Target, a stage 0 sporulation protein A homolog from Bacillota (possibly one domain of it): MSIVKKLVDVMNGSIEVETELGKETKFTLVLQHKVADNNLFLTKTDMSLVDEQQILQGKHVLLAEDNDLNAEIAITILEDMGLIVECIEDGIQCVTKMEQMPAKSYDLILMDVQMPHMDGYKATKTIRELSDEGKAHIPIVALTANAFEEDRKMAISKGMNDHIAKPIDVKKVEEVIISVLK

Starting binder, an antibody Fv: VH: QVQLVESGGGVVRPGRSLRLSCAASGFGLRFVDANWVRQAPGKGLEWVAYINRNGNQKYYRDSVKGRFTISRDDSKNTLYLQMNSLRTEDTAVYYCARGHRGFPYPGGGQSPMTVWGLGTTVTVSS VL: DIVMTQSPLSLSVTPGEPASISCRSSQSLVNSEGVNFLDWYLQKPGHSPQLLIYLVAIRHSGVPDRFSGSGSGTEYTLKISRVEAEDVGVYYCMQGLTGSPTFGQGTKLEIK

A model of the two together, with the target as the first chain:
């Protein structure tokens, strides 16, 4: 009871309510010194993870992907992370969309590098050359066939911010997107 | 191969009902908004009904409100149009059409209709 | 409902020459976030409609670059830089701003 009331006093910004959903009495005592230090450290780590997850919430992603199955997989993963996903089919559509839309309409572009008509590297170059600096510096993450460091280096050299290998891994996508949105 | 195929059209008398189906293949219907559009003989295109990906937002042209119901069954990858109390002015070719995959646009608005079916003919006459 | 008015309603063009179709809306087609909801469709004789251009100027996949769109607010234009025989059909503009999309009347394009 009194522990709960002390935590309620901190509740105006606390995450304590969630971390001790175990048994109400016994875990409190076991954690008082080491776990209070671990709880403070874990609370700071848990607060950091919550802050990072909130980085993703409601962010708008422009996905350039011509393959329906790949797009459906990506949409499923990204929406489960709290992202809002708009899908377009090629690099020309991506460039035209960026030219038309106000700056800050999208927080991130996920760009398949192998698309018909205009590949993702050419599209990235064109976007980086836009006169509106808010548009030209949008984070762009490559979607590549392989997870090799050479693929990442290639994407960076073409003006992208990072890469994600297909098939898309949930944990890797989350890490990369949080990293480029910080 | 991405495809939409309508069925369920036919010749009926005024006041009767028909149910149109639209079978999707090559993509998951749950990823797109969907529409029914009709075209009376010798006339232009006329939007009929809309349903969003989640199925919780539906819009109808005024002349069909209360008579037509759009629905989706994502487990069957199929869109439906239930047409009740049919009138002679409902005579048309009925197309289903899908939008872009994903959530379409900031601030709302409709996705363009990127894939269309072949159409199914509904004739309402006495 | 937003009324979409096309001009001309019929167009007869010599192959290789340009064509231009206007579409006017009864109100602005721009939403609160600046997205402009004007699309263009082509229905070839005996076929279902097909998307040509969306959001004013974005060509749908597979649409030749001789097709271009422009405009803003209440006035929009579809241009074909050099008309080919395969371009014959009826062209429709459509607004997608509201939950109740509306089409223009159509513009029939024929080859002389």
């Amino acid at each position: 009871m009194s522990i709960v009331k002390k935590l309620v006093d901190v509740m105006n910004g606390s995450i304590e309510v969630e971390t001790e959903l175990g048994k109400e009495t016994k875990f409190t005592l076991v954690l008082q010194h080491k776990v209070a230090d671990n709880n403070l450290f874990l609370t700071k780590t848990d607060m950091s993870l919550v802050d990072e997850q909130q980085i993703l919430q409601g962010k708008h992603v422009l996905l350039a992907e011509d393959n329906d199955l790949n797009a459906e997989i990506a949409i499923t993963i990204l929406e489960d992370m709290g992202l809002i996903v708009e899908c377009i089919e090629d690099g020309i559509q991506c460039v035209t969309k960026m030219e038309q839309m106000p700056a800050k309409s999208y927080d991130l572009i996920l760009m398949d590098v192998q698309m018909p008509h205009m590949d993702g590297y050419k599209a990235t170059k064109t976007i980086r050359e836009l006169s509106d600096e808010g548009k030209a510096h949008i984070p762009i993450v490559a979607l590549t066939a392989n997870a090799f460091e050479e693929d990442r280096k290639m994407a960076i050299s073409k003006g992208m911010n990072d890469h994600i290998a297909k098939p898309i891994d949930v944990k890797k996508v989350e890490e990369v997107i949080i990293s480029v949105l910080k | 191969q991405v495809q939409l195929v309508e069925s369920g059209g036919g010749v009926v008398r005024p006041g009767r009902s028909l149910r149109l189906s639209c079978a999707a293949s090559g993509f998951g219907l749950r990823f797109v908004d969907a529409n029914w559009v009709r075209q009376a003989p010798g006339k232009g295109l006329e939007w009929v009904a809309y349903i969003n990906r989640n199925g919780n937002q539906k819009y109808y042209r005024d002349s069909v409100k209360g008579r037509f119901t759009i629905s989706r069954d994502d487990s069957k990858n199929t869109l439906y149009l239930q047409m009740n109390s049919l009138r002679t002015e409902d005579t048309a070719v009925y197309y289903c059409a899908r939008g872009h995959r994903g959530f379409p646009y900031p601030g709302g608005g409709q996705s363009p209709m990127t894939v269309w079916g072949l159409g199914t003919t509904v004739t309402v006459s006495s | 409902d937003i009324v979409m008015t096309q001009s001309p309603l019929s167009l007869s063009v010599t192959p290789g020459e340009p064509a231009s179709i206007s579409c006017r809306s009864s109100q602005s087609l721009v939403n609160s976030e600046g997205v402009n909801f004007l699309d263009w469709y082509l229905q070839k004789p005996g076929h279902s409609p097909q998307l040509l251009i969306y959001l004013v100027a974005i060509r749908h996949s597979g649409v030749p670059d001789r097709f271009s769109g422009s405009g803003s607010g209440t006035e929009y234009t579809l241009k074909i830089s050099r008309v080919e025989a395969e371009d014959v059909g009826v062209y429709y503009c459509m607004q997608g701003l509201t939950g109740s999309p509306t089409f223009g009347q159509g513009t029939k394009l024929e080859i002389k």

The site spanned two helices and a strand. The heavy chain met target Asp68, Glu72, Ile75 and Glu79 on an acidic helix, and its CDR-H3 loop ran along the target strand from Ile84 to Cys87. The light chain covered target Glu89 and the helix bearing Gln93, Thr96, Lys97 and Gln100. Residues are numbered sequentially along each chain, not by an antibody scheme.

All structures and binding effects came from computation, not experiment. Each variant was made from and compared with the reference, the best design up to that point.

Light-chain I58V left predicted affinity about as it was. Ile58, in CDR-L2, had rested against target Gln93, Thr96, Lys97 and Gln100, whereas valine, one carbon smaller, reached only Gln93 and Thr96. The extra reach apparently mattered little, and the starting design remained the reference.

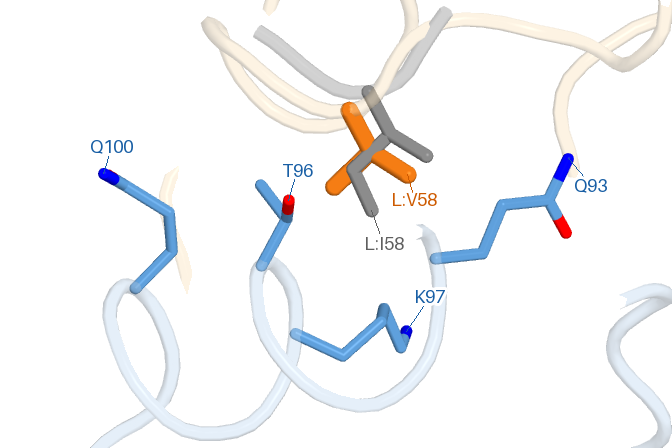
Light-chain I58V, with the old side chain in gray, the new in orange, and target Gln93, Thr96, Lys97 and Gln100 in blue. The close-ups each come from a single predicted structure, whose polar contacts are dashed; the description keeps to bonds found in a majority of the models.

Predicted binding after heavy-chain F31Q/P104E with light-chain I58Q was greatly reduced. Heavy-chain Phe31 had covered target Glu72 and Ile75, light-chain Ile58 had lain on the other helix, and heavy-chain Pro104 had made no lasting contact. The variant could not be placed reliably, so its contacts were unknown. Losing hydrophobic packing, loosening CDR-H3 or adding negative charge near an acidic surface could each have contributed.

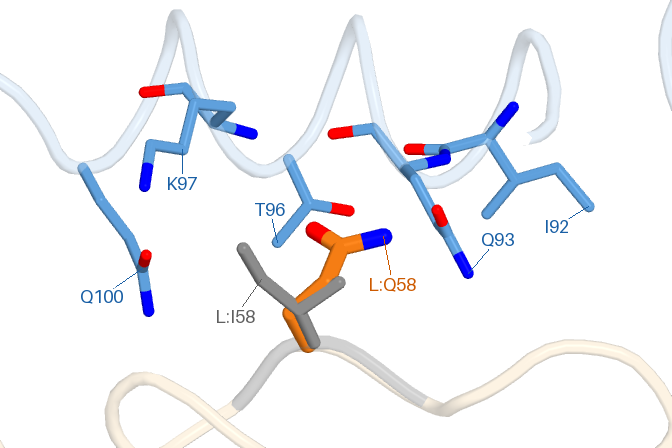
Light-chain I58Q, overlaid on the reference pose, with target Gln93, Thr96, Lys97 and Gln100.

Introducing heavy-chain F103S raised predicted affinity greatly. Phe103, in CDR-H3, had leaned on target Ile84 while its backbone hydrogen-bonded to that of target Val85. Serine gave up the packing, kept that bond and added another to the Val85 backbone. Elsewhere, heavy-chain Arg98 gained a salt bridge to target Asp68, and heavy-chain Pro106 left target His60. An exposed strand edge offers backbone polar groups, which probably suited a small hydroxyl better than a bulky ring. This variant became the reference.

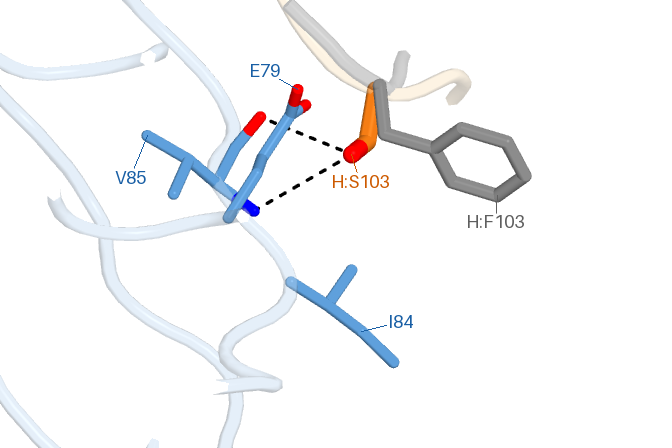
Heavy-chain F103S beside target Glu79, Ile84 and Val85.

Heavy-chain R101P rendered the binder neither more nor less potent in predicted binding. Arg101 had formed a salt bridge with target Asp68, bonded to the Glu65 backbone and packed against Asp68, Ala71 and Cys87. Proline only grazed target Asp68, Ile75 and Cys87, while heavy-chain Val2 settled against Asp68. Perhaps a stiffer loop, or no longer having to strip water from a charge, offset the lost contacts. The reference stood.

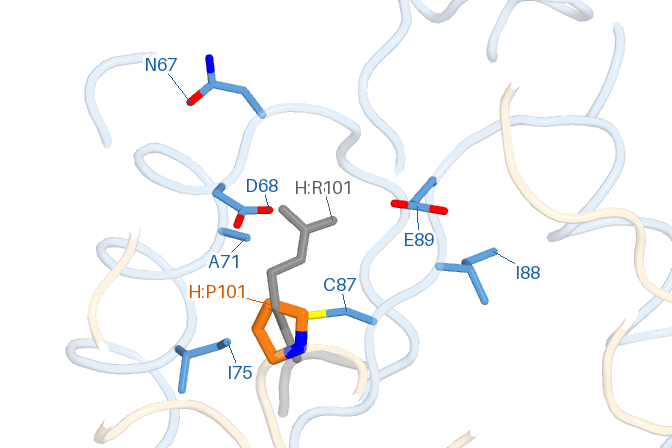
Heavy-chain R101P among target Asp68, Ala71, Ile75 and Cys87.

In the variant with heavy-chain S103I and light-chain Y54S/S61K, the modelled hold on the target was far weaker. Ile103 regained packing on target Ile84 but lacked serine's extra bond to Val85. On the light chain, Ser54 lost tyrosine's hydrogen bond and packing with target Gln93, and Lys61 merely brushed target Asp66, Glu89 and Gln93, where serine had bonded to the latter two. Neighbouring contacts with target Lys97 and Gln100 also went. Lost hydrogen bonds were a plausible cause, though no single edit could be blamed.

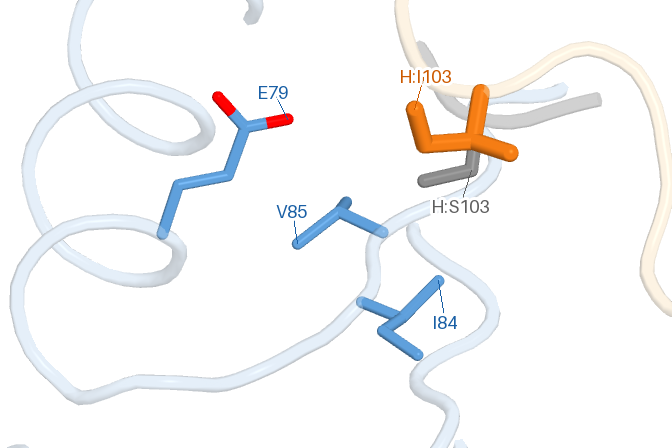
Heavy-chain S103I, with the reference overlaid on the new pose, near target Glu79, Ile84 and Val85.

Heavy-chain R101P/G107Y with light-chain H60K improved predicted affinity. Pro101 again traded arginine's contacts for slight ones. Where Gly107 had offered no stable contact, tyrosine hydrogen-bonded to target Lys97 and Tyr106 and lay against Met101 and Ser105. Light-chain His60 had only skimmed target Glu89 and Gln93, but lysine formed a salt bridge with Glu89. Heavy-chain Pro106 also gained packing on target His60 and Ser105, while some CDR-L2 contacts were lost. Since R101P alone had been neutral, the gain probably involved one or both of the other edits. All three were carried into the new reference.

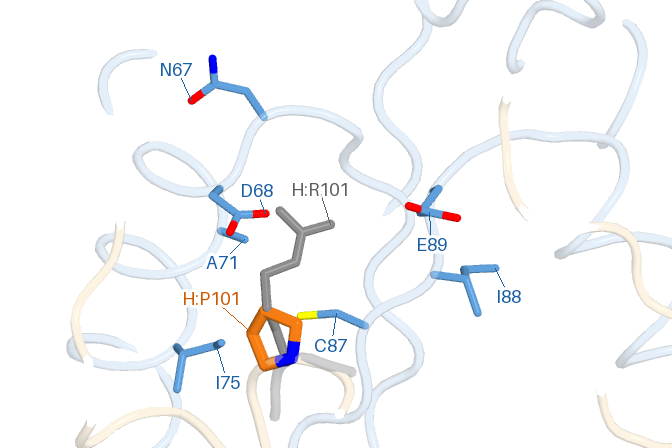
Heavy-chain R101P with target Asp68, Ile75, Cys87 and Glu89.

Computed binding after heavy-chain P101I/Y105Q with light-chain R59N was reduced. Ile101 sat more fully on target Asp68 and Ile75 than proline had, and Asn59 preserved the backbone bond to target Gln93. Gln105, however, scarcely reached target Glu86, on which tyrosine had rested, and heavy-chain Tyr107 lost contacts with target Ser105 and Tyr106. Loosening this stretch of CDR-H3 may have outweighed the gains, which included a bond from heavy-chain Arg30 to target Thr76.

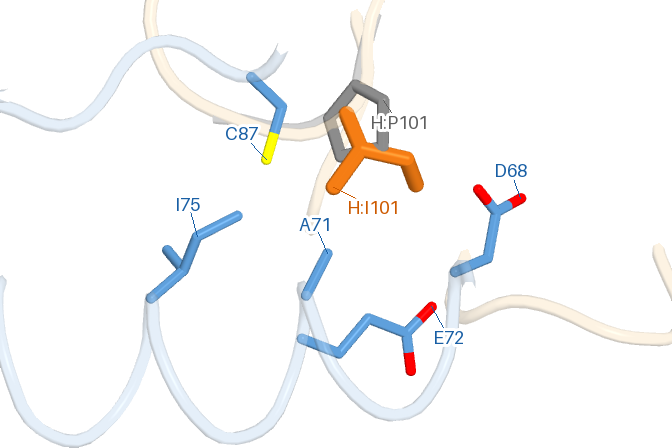
Heavy-chain P101I near target Asp68, Ala71, Glu72, Ile75 and Cys87.

Introducing heavy-chain Y107M kept predicted affinity about level. Methionine lacked tyrosine's hydrogen bonds to target Lys97 and Tyr106 and touched Met101 and Ser105 only lightly. Those bonds therefore seemed dispensable, a reminder that a visible contact need not supply much binding energy. The reference retained tyrosine.

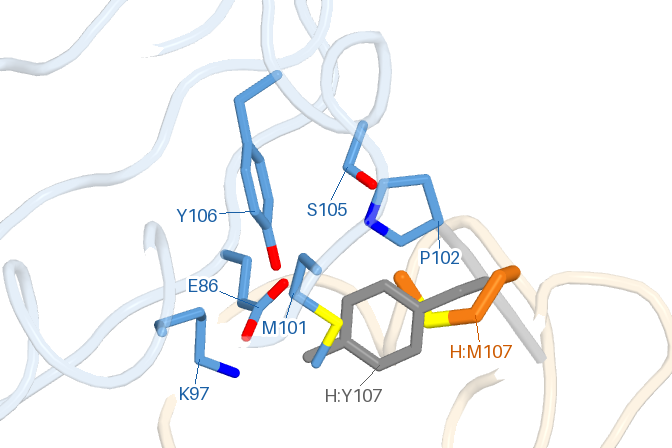
Heavy-chain Y107M beside target Lys97, Met101, Ser105 and Tyr106.

Heavy-chain G28N with light-chain V35I/A57Q rendered the binder about equally potent in predicted binding. Asn28 kept glycine's backbone bond to target Glu72 and added a further hydrogen bond and packing there. Ile35 covered target Met101 and Pro102 as valine had, and Gln57, like alanine, stayed at the fringe near target Gln100. Packing elsewhere was gained at target Gln100 but lost at Ser105 and Met101, so the changes may have cancelled. None was kept.

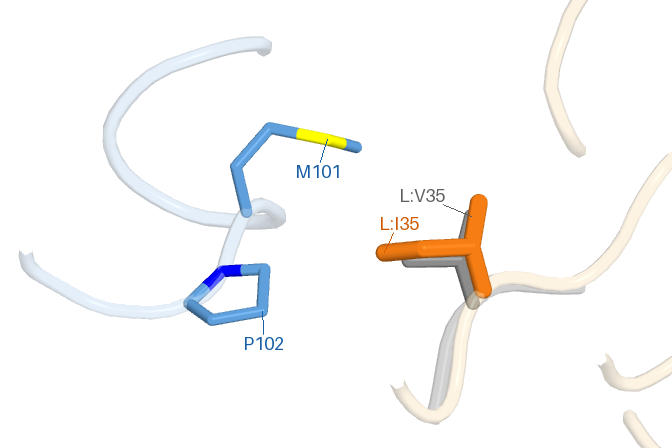
Light-chain V35I with target Met101 and Pro102.

In the variant with heavy-chain F27T/Y107W and light-chain E33Y, the predicted hold was much weaker. Thr27 bonded to and packed against target Glu72, which phenylalanine had hardly touched, but neighbouring heavy-chain Gly28 lost its own bond there. Trp107 kept the packing on target Met101 and Ser105 without tyrosine's hydrogen bonds, and Tyr33 was as marginal to target Pro102 as glutamate had been. Heavy-chain Ser103 also lost its extra bond to target Val85. These shifts did not clearly explain so large a drop.

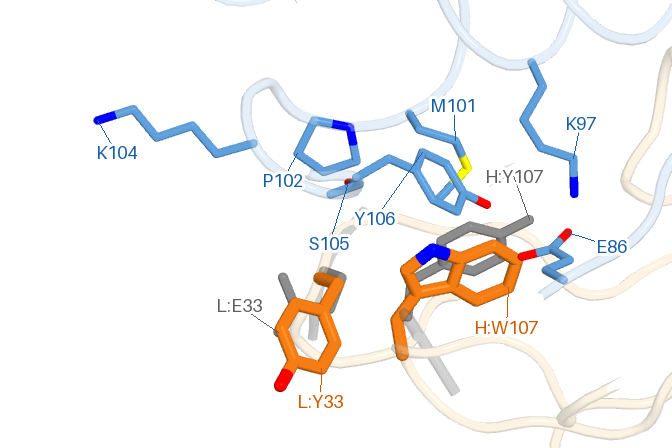
Heavy-chain Y107W and light-chain E33Y with target Lys97, Met101, Pro102, Ser105 and Tyr106.

Light-chain L55D left computed affinity essentially unchanged. Leucine's packing on target Met101 gave way to a salt bridge with Lys97 and a backbone hydrogen bond to Gln100. Meanwhile, CDR-H3 lost contacts with target Val85, Glu86 and Ser105. The new charge pair seemingly did no more than repay those losses, and leucine stayed.

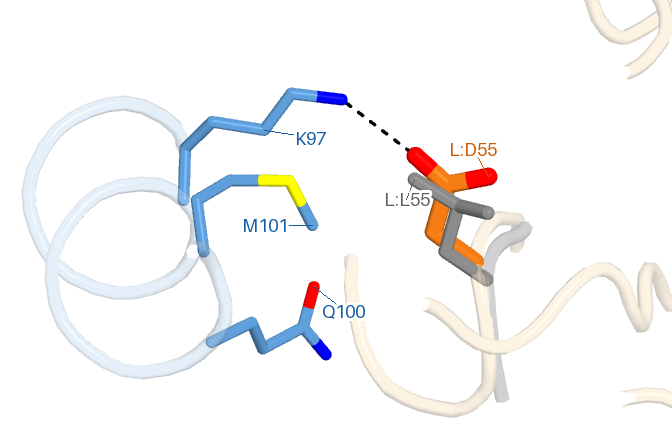
Light-chain L55D near target Lys97, Gln100 and Met101.

Predicted binding after heavy-chain H100P was improved. Histidine and proline both made only glancing contact with target Cys87, so the contacts did not explain the gain. Proline restricts backbone rotation, and next to heavy-chain Pro101 it may have helped hold CDR-H3 in its bound shape. This variant became the reference.

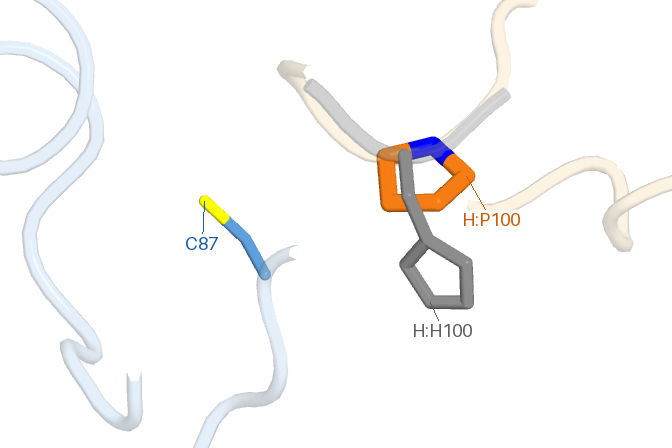
Heavy-chain H100P beside target Cys87.

Introducing heavy-chain G28S/P106G with light-chain K60E lowered predicted affinity. Ser28 maintained the backbone bond to target Glu72, but Gly106 gave up proline's packing on target His60, Ser105 and Tyr106. Light-chain Glu60 put a negative charge beside target Glu89, replacing a salt bridge with likely repulsion. CDR-H3 also lost contacts with target Val85 and Glu86. The charge reversal, a more flexible loop or both could have been responsible.

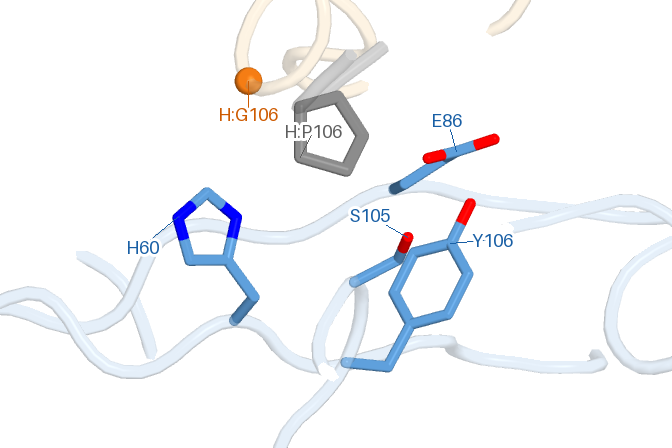
Heavy-chain P106G among target His60, Glu86, Ser105 and Tyr106.

Heavy-chain R53V/P100Y with light-chain S61R rendered the binder far less potent in predicted binding. Heavy-chain Arg53 had paired with target Glu79, heavy-chain Pro100 had just reached target Cys87, and light-chain Ser61 had fitted against target Glu89 with a backbone hydrogen bond. No trustworthy bound arrangement emerged for the variant. Removing the salt bridge, freeing the loop and crowding the serine's place were all possible causes.

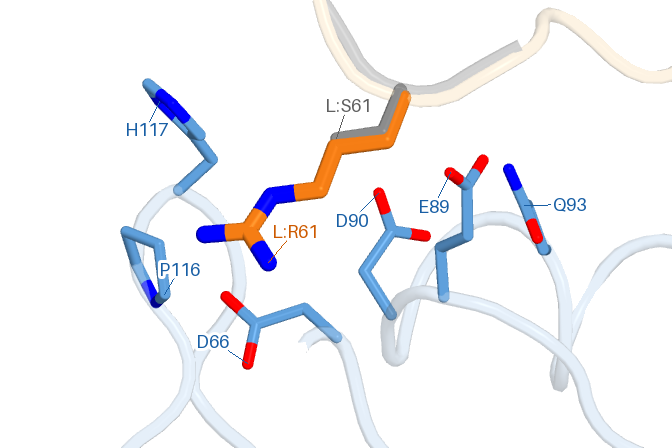
Light-chain S61R, overlaid on the reference pose, with target Asp66, Glu89, Asp90 and Gln93.

In the variant with heavy-chain P106G/Y107G and light-chain K60E, the modelled hold was weaker. Gly106 only skimmed target His60, Ile84 and Glu86, and Gly107 kept none of tyrosine's contacts, so both positions let go of target Ser105 and Tyr106. Light-chain Glu60 again faced the like charge of target Glu89, and heavy-chain Ser103 lost its extra bond. P106G and K60E had now appeared together in two poorer variants, which cast suspicion on the pair without separating their effects.

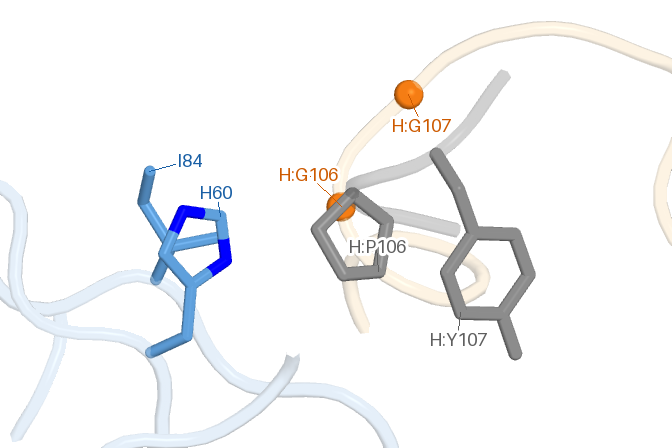
Heavy-chain P106G/Y107G, with the reference overlaid on the new pose, near target His60 and Ile84.

The best design carried heavy-chain H100P/R101P/F103S/G107Y and light-chain H60K. Its interface was modelled with confidence, and it was predicted to bind far better than the start.

Its sequence: VH: QVQLVESGGGVVRPGRSLRLSCAASGFGLRFVDANWVRQAPGKGLEWVAYINRNGNQKYYRDSVKGRFTISRDDSKNTLYLQMNSLRTEDTAVYYCARGPPGSPYPYGGQSPMTVWGLGTTVTVSS VL: DIVMTQSPLSLSVTPGEPASISCRSSQSLVNSEGVNFLDWYLQKPGHSPQLLIYLVAIRKSGVPDRFSGSGSGTEYTLKISRVEAEDVGVYYCMQGLTGSPTFGQGTKLEIK

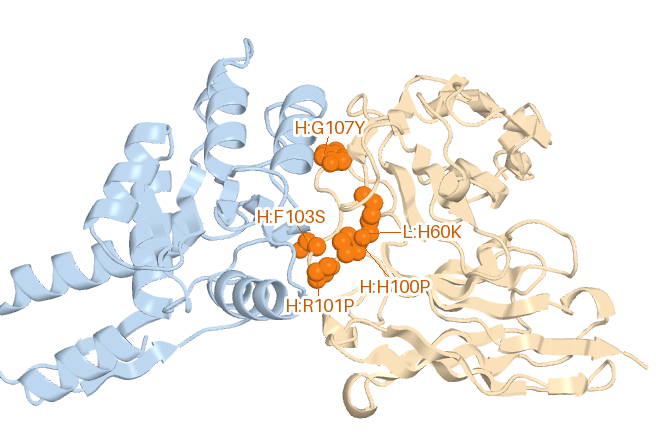
The whole final complex, with the target in pale blue, the binder in pale orange and the side chains that differ from the start as orange spheres.

The predictions favored a CDR-H3 that paired with the target strand, most clearly through a small, hydrogen-bonding serine at heavy-chain 103 opposite target Val85. They also favored proline at heavy-chain 100, while heavy-chain 101 accepted proline or arginine and heavy-chain 107 tyrosine or methionine. Combined edits gave less direct support for ring packing by heavy-chain Phe31, Tyr105 and Pro106.

Around that loop, the preferred design answered acidic residues with positive charges: heavy-chain Arg53 at target Glu79, heavy-chain Arg98 at target Asp68 and light-chain Lys60 at target Glu89. It kept light-chain Tyr54 bonded to target Gln93, a branched hydrophobic residue at light-chain 58 and a small serine at light-chain 61. The choices to avoid, each seen only alongside other edits, were negative charge at light-chain 60, long basic side chains at light-chain 61 and glycine at heavy-chain 106. The firmest predicted warning was against hydrophobic bulk at heavy-chain 103.